Engineer: The site features a cysteine, the second in a CXXCH heme-attachment motif. The target is a mono/diheme cytochrome c family protein from Mucilaginibacter, possibly just one domain of it.

Target sequence: MKWKAIGLFALAVVGLAACQSESDLEFARYYAGGKVVYQSKCQNCHGSDGKGLGALIPPLTDLSKYKTDKVAMACLIKYGSSKSLNTAANTFGDKMPATDLPTVDIAKVTTYVTNSYGNKQGTTTTQQAEEYLKKCR

Starting nanobody: EVQLVESGGGLVQAGGSLRLSCAASGSISNSWAIGWYRQAPGKQRVVVASILGNGMILYSNSVKGRFTISRDNAKNTVYLQMNSLKPEDTAVYYCWLKDNSGEQYWGQGTQVTVSS

Predicted structure:
Amino acid sequence: MKWKAIGLFALAVVGLAACQSESDLEFARYYAGGKVVYQSKCQNCHGSDGKGLGALIPPLTDLSKYKTDKVAMACLIKYGSSKSLNTAANTFGDKMPATDLPTVDIAKVTTYVTNSYGNKQGTTTTQQAEEYLKKCR
Amino acid sequence: EVQLVESGGGLVQAGGSLRLSCAASGSISNSWAIGWYRQAPGKQRVVVASILGNGMILYSNSVKGRFTISRDNAKNTVYLQMNSLKPEDTAVYYCWLKDNSGEQYWGQGTQVTVSS
């Protein structure tokens, strides 16, 4: 009779680990797919290290302003910028061009960049990216 | 192994022009970023102009309208045409490549001196 109780505890532990691994697997899929999109569409400008290019192309090492404004990030990736991005210390030379990316790839690349180069913001799903893109002006 | 050799530096009066060349040897790809950096005395090395792997051309604000970057793929050569030169343009100019893995390659540099 005690052996059946041990088996039930072992199954419960496996079930909890499987639930946690599904969330991790989702992140891993979006992150890995996002890296591929980044290499194809972003890396030529922002670099494999996300450091940009001096005063010409901004770095991706601090995306904290987009943590609370994911709409702005999704819209920037889809449609580009209308003007140069500026900081108090720097005026970057050119606009960010629009991408020709579908919504799923925007979600993937957003997940990749917001969890790379010193950022950690979690998964951006395709459903979330759809919602954000509806709010672009 | 990629090697970069700059030429065309020298002394020029303000308002003058100079053309820098950078010959690349070895196996390089048109998908790599190429460009020019400069280092003025006592300053950090900074980017001046670049041609990105997608063909996009970028200039620093200090040289826009005066400098033109170009490449000749048949000769594996990058050029920087520098017009309306100012004393502030005095620096060592470095040819630069960045491959798809982010590895950077530098030339030895060529001195440009602009006298008033």
């Amino acid at each position: 009779m005690k052996w059946k109780a041990i088996g039930l505890f072992a199954l419960a532990v496996v079930g909890l680990a499987a639930c946690q691994s599904e969330s991790d697997l989702e992140f891993a899929r979006y992150y890995a797919g996002g890296k591929v999109v980044y290499q194809s569409k972003c890396q030529n400008c922002h670099g494999s290290d996300g450091k940009g290019l001096g005063a010409l192309i901004p770095p991706l090492t601090d995306l904290s302003k987009y943590k609370t404004d994911k709409v702005a990030m999704a819209c920037l990736i889809k449609y580009g910028s209308s003007k140069s991005l500026n900081t108090a210390a720097n005026t970057f030379g050119d606009k960010m061009p629009a991408t020709d990316l579908p919504t799923v790839d925007i979600a993937k690349v957003t997940t990749y960049v917001t969890n790379s180069y010193g950022n950690k913001q979690g998964t951006t799903t395709t459903q979330q990216a759809e919602e954000y893109l509806k709010k672009c002006r | 192994e990629v090697q970069l050799v700059e030429s065309g530096g020298g002394l020029v009066q303000a308002g003058g022009s100079l053309r820098l060349s950078c010959a690349a040897s070895g196996s390089i790809s048109n998908s790599w970023a190429i460009g020019w950096y400069r280092q003025a005395p006592g300053k950090q090395r900074v980017v001046v102009a670049s041609i990105l792997g997608n063909g996009m051309i970028l200039y620093s604000n200090s040289v826009k309208g005066r400098f033109t970057i170009s490449r000749d793929n048949a000769k594996n050569t990058v050029y920087l045409q520098m017009n309306s030169l100012k004393p502030e343009d005095t620096a060592v100019y470095y040819c630069w490549l960045k491959d798809n893995s982010g590895e950077q390659y530098w030339g030895q540099g060529t001195q440009v001196t602009v006298s008033s």

Analyst: That cysteine is target C45, on a helix followed by loops that include polar S48 and D49 and hydrophobic L53, L56 and I57. Numbering is sequential along each chain, with no antibody scheme. All structures and outcomes here are model predictions, not experimental results. I'll prefix target residues with "target"; the rest belong to the nanobody.

Engineer: First comes L52I/W96V. L52 in CDR2 packs against target C45, and W96 in CDR3 against target L53. Good idea or bad idea for binding?

Analyst: Bad idea; predicted binding drops, and no reliable pose emerges. Changing the shape of both hydrophobic contacts may spoil the fit. The starting design remains the running best.

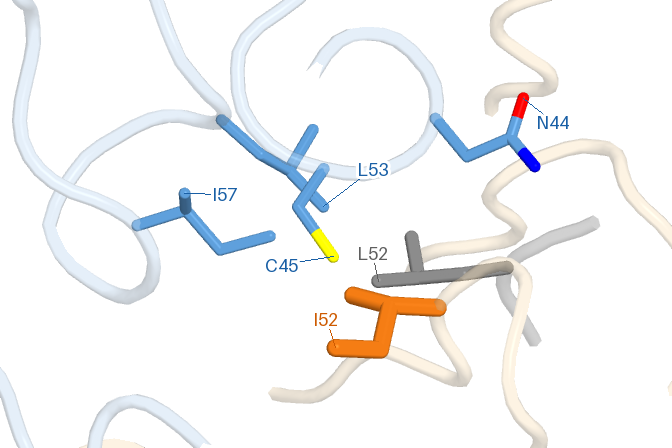
Close-up of L52I with target N44, C45, L53 and I57, with the old side chain gray, the new one orange and the target blue. Throughout, dashed lines are the polar contacts of just the one model drawn; the text counts only contacts that most of the models share.

Engineer: In S50M/L52R/S101A, S50 in CDR2 grazes target L53, L52 meets target C45, and the backbone of S101 in CDR3 hydrogen-bonds to target S48. Will it bind worse?

Analyst: Yes, far worse in the prediction, with no dependable pose. Burying arginine's charge could be costly, though the substitutions aren't separated.

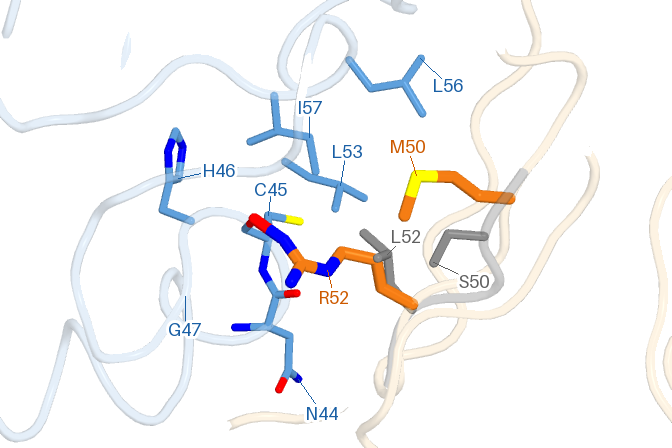
Close-up of L52R and S50M with target C45, L53, L56 and neighbours.

Engineer: Classify S101D/G102A as affinity-enhancing, affinity-reducing or neutral. S101 has that bond to target S48, which G102 only brushes.

Analyst: Predicted affinity-enhancing, making it the running best. D101 hardly reaches target S48, but the backbones of A102 and N100 now bond to it. A102 also packs against target D49, and N54 against target N44. CDR3 may sit better along this polar loop.

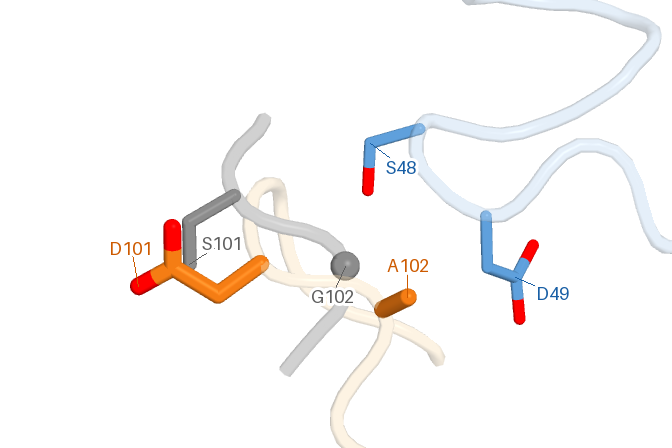
Close-up of G102A and S101D with target S48 and D49.

Engineer: Is L58M/A102T a good idea? L58 in CDR2 rests on target L56, I57 and D94, while A102 contacts target S48 and D49.

Analyst: Bad idea; modelled binding falls. M58 keeps the same partners, and T102 packs against both of its own but lacks the backbone bond. That loss might contribute.

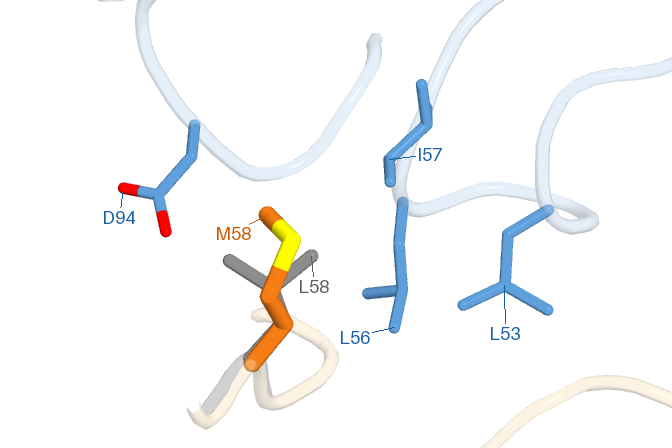
Close-up of L58M with target L53, L56, I57 and D94.

Engineer: L52K/N100D replaces the leucine on target C45 and the asparagine whose backbone bonds to target S48. Does it bind worse?

Analyst: Yes, it's predicted to be much worse, and its placement is uncertain. Lysine brings charge to a packing position, and aspartate might repel target D49.

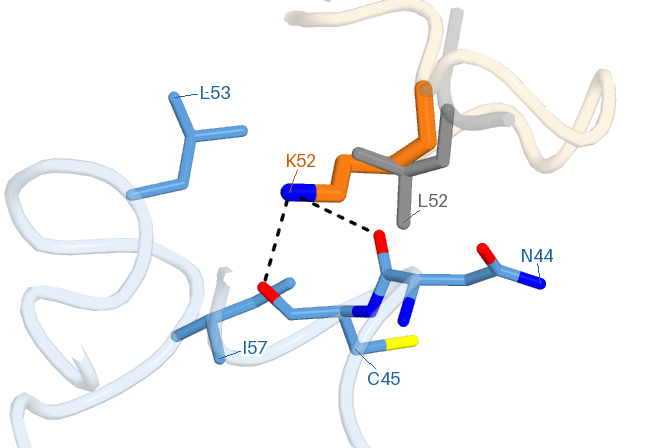
Close-up of L52K with target N44, C45, L53 and I57.

Engineer: How would you classify S50D/L52I/G53P? L52 lies against target C45, while S50 and G53 lightly touch target L53 and N44 respectively.

Analyst: Strongly affinity-reducing, as computed, without a trustworthy pose. A charge near target L53, altered branching or proline's rigid backbone could each disturb CDR2.

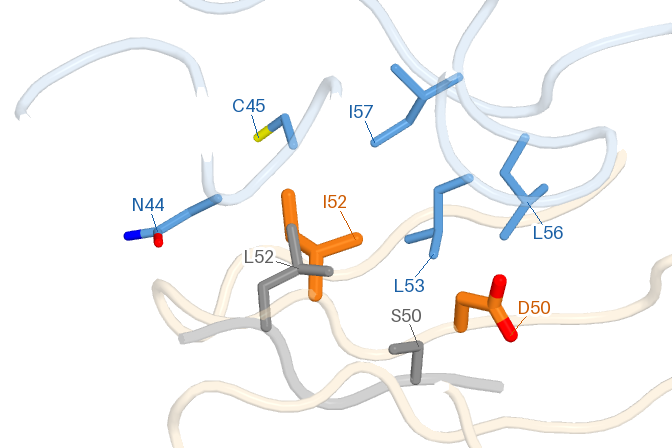
Close-up of L52I and S50D with target N44, C45, L53, L56 and I57.

Engineer: N54 in CDR2 packs against target N44, while E103 and Q104 in CDR3 make no lasting contact. Is N54F/E103V/Q104E a good idea or a bad one?

Analyst: Good idea; predicted affinity rises, and all three join the running best. F54 only skims target N44, and the other two still make no steady contact, so the contacts don't explain the gain.

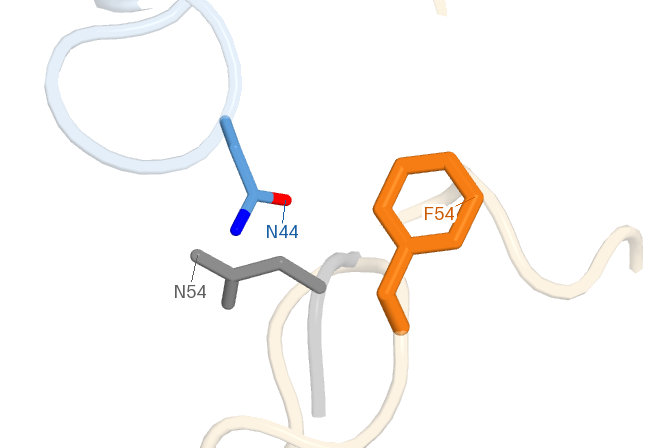
Close-up of N54F with target N44.

Engineer: Next is S31P/S50I/K98S/D101N. K98 in CDR3 forms a salt bridge with target D49. S31 in CDR1, S50 and D101 graze target N44, L53 and S48 respectively. Is binding going to be worse?

Analyst: Yes, far worse by prediction. The pose shifts: I50 packs against target L53 and L56, and W32 bonds to the backbone of target Q43 and N44. But the salt bridge goes, as do CDR2 contacts with target N44 and C45. Those losses probably outweigh the gains.

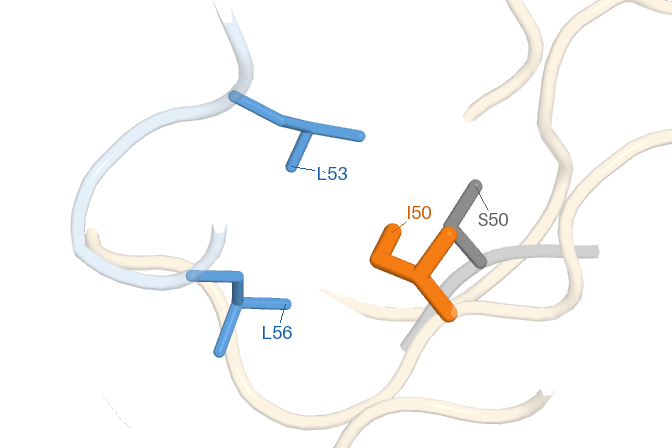
Close-up of S50I with target L53 and L56.

Engineer: Classify W96M, which replaces the tryptophan lying on target L53.

Analyst: Sharply affinity-reducing in the model. M96 scarcely reaches target L53, and framework V47 loses its contact there too. A flexible chain seems a poor stand-in for a broad ring.

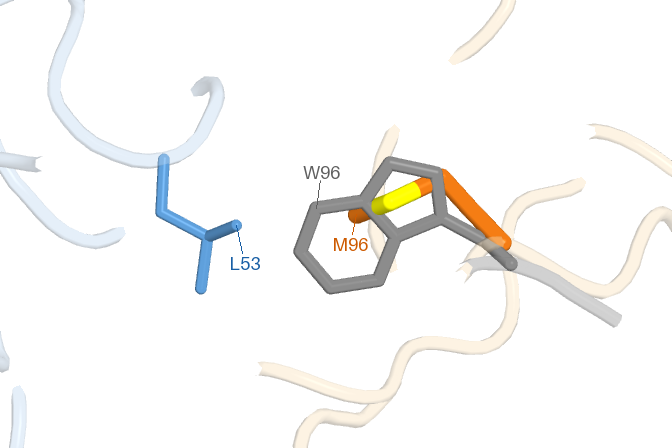
Close-up of W96M with target L53.

Engineer: Good idea or bad: L52N/L58I/K98N? L52 now touches target N44 and C45, L58 covers target L56 and I57, and K98 pairs with target D49.

Analyst: Bad idea; expected binding drops steeply, and no convincing pose appears. Two packing residues and the salt bridge change together, so the blame can't be divided.

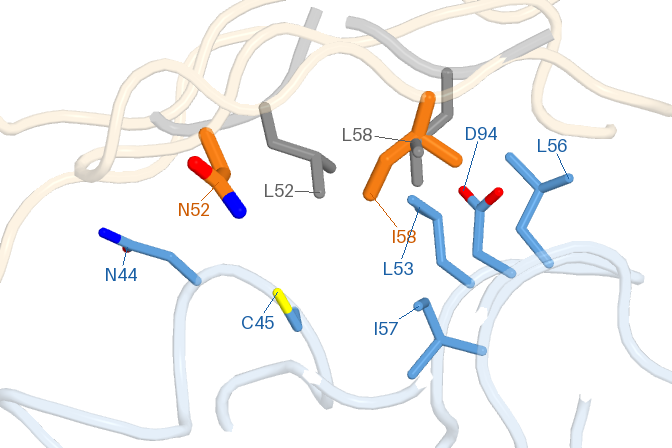
Close-up of L58I and L52N with target N44, C45, L56, I57 and neighbours.

Engineer: N100 bonds through its backbone to target S48. Will N100Q bind worse?

Analyst: No, about equally, as predicted. Q100 keeps the bond, which plausibly cares little about side-chain length. The running best retains N100.

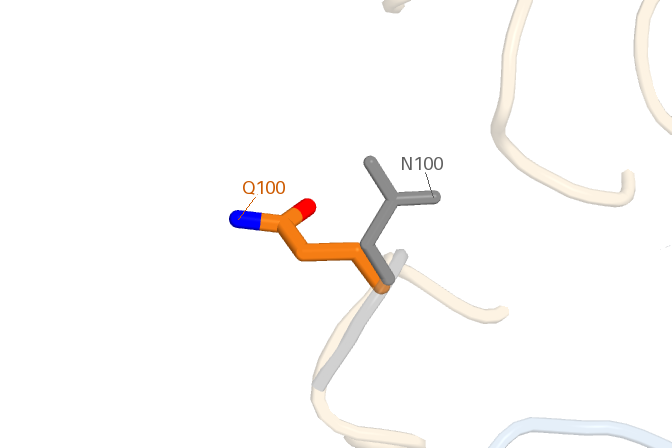
Close-up of N100Q, with no target residue near enough to be drawn.

Engineer: Where do you class W96F, again replacing the tryptophan against target L53?

Analyst: Affinity-enhancing by prediction, so it becomes the running best. F96 still packs against target L53, suggesting that an aromatic ring supplies what methionine lacks. W32 gains bonds to the backbone of target Q43 and N44 and packs against target G47. Meanwhile V47 leaves target L53, and L52 and G53 lose contacts with target N44.

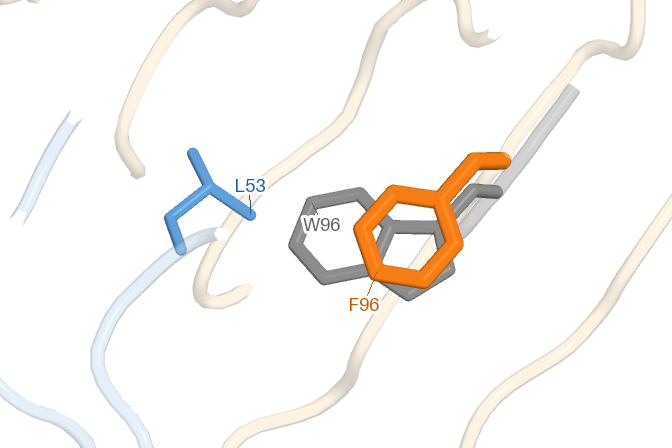
Close-up of W96F with target L53.

Engineer: S50 just brushes target L53 and L56. Is S50Y a good idea?

Analyst: Bad idea; computed binding falls a long way. Y50 packs against target L53, but F96 no longer does. The large ring probably crowds out a more useful contact.

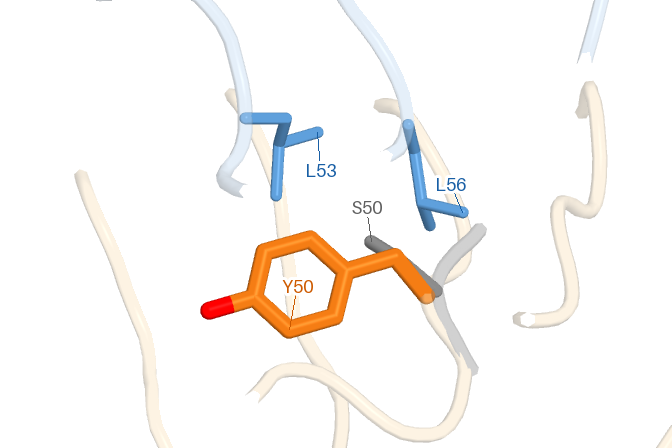
Close-up of S50Y with target L53 and L56.

Engineer: Take F54T/Y59G/A102T. F54 now packs against target N44 and C45, Y59 in CDR2 grazes target L56, and A102 meets target D49. Does it bind worse?

Analyst: Yes, it's predicted to. T54 keeps target N44 but loses target C45, and N100 loses its bond to target S48. G59 and T102 keep their contacts. Both designs with A102T lose a bond to that serine, which casts suspicion on threonine without isolating it.

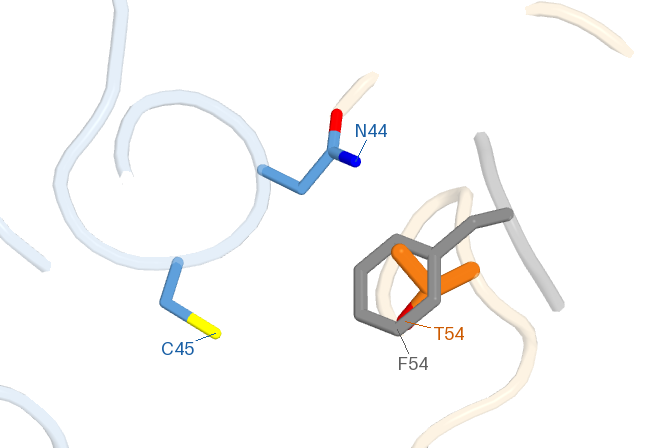
Close-up of F54T with target N44 and C45.

Engineer: Classify S50Y/L52P/F54I. S50 is at the edge of target L53 and L56, L52 packs against target C45 and I57, and F54 against target N44 and C45.

Analyst: Heavily affinity-reducing in the prediction, with no credible pose. S50Y is already costly alone, and proline may also distort CDR2.

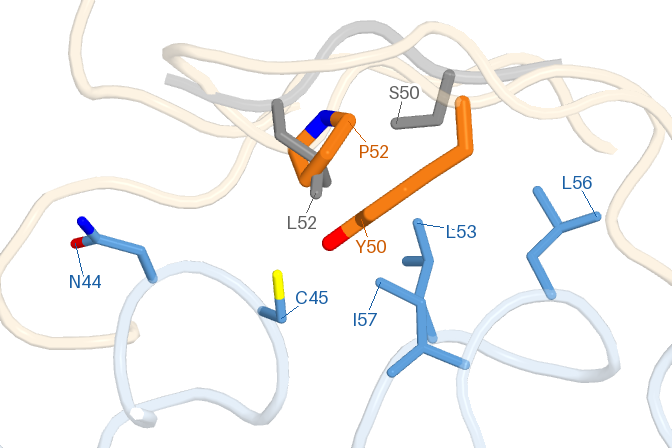
Close-up of L52P and S50Y, laid onto the earlier design's pose, with target N44, C45, L53, L56 and I57.

Engineer: What about S31L/M56R/F96W/D99T, good idea or bad? F96 packs against target L53, while S31, M56 in CDR2 and D99 in CDR3 have no steady contact.

Analyst: Good idea; predicted affinity rises, and all four enter the running best. W96 packs against target L53, R56 brushes target C45 and P97, and L58 regains target D94. L31 and T99 make no stable contact. Phenylalanine wins the isolated comparison at 96, so tryptophan's return can't be credited with this gain.

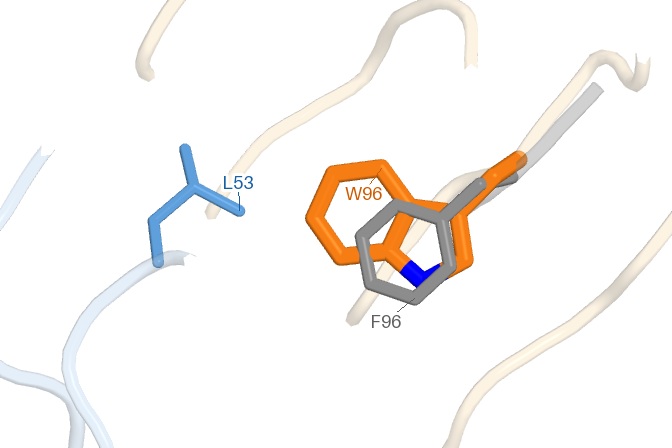
Close-up of F96W with target L53.

Engineer: Which design is best overall?

Analyst: That last one. It carries S31L/N54F/M56R/D99T/S101D/G102A/E103V/Q104E and is predicted to bind far better than the start, with a confidently modelled interface.

Final sequence: EVQLVESGGGLVQAGGSLRLSCAASGSISNLWAIGWYRQAPGKQRVVVASILGFGRILYSNSVKGRFTISRDNAKNTVYLQMNSLKPEDTAVYYCWLKTNDAVEYWGQGTQVTVSS

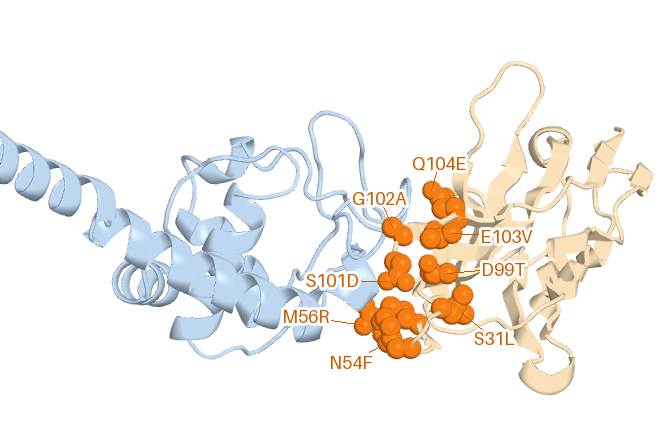
The whole final complex, with the target pale blue, the binder pale orange and side chains that differ from the start as orange spheres.

Engineer: So what does this target want from a binder?

Analyst: The predictions favor hydrophobic packing flanked by polar contacts. Position 96 suits an aromatic ring, tryptophan or phenylalanine, against target L53. L52 and F54 cover target C45, while L58 and V47 meet target L56, with L52 and L58 also reaching target I57. W32 packs along the helix end and bonds to the backbone of target Q43 and N44.

On the polar side, they favor lysines at 98 and framework position 64, paired with target D49 and D94 respectively. Position 100 bonds to target S48 through its backbone and accepts asparagine or glutamine, while a small alanine at 102 fits against target D49.

They disfavor methionine at 96 and tyrosine at 50, each tested alone. Every design that replaces S50, L52, L58, K98 or A102 fares worse, though mostly alongside other substitutions. Position 52 calls for particular caution, since no design lacking its leucine yields a reliable pose.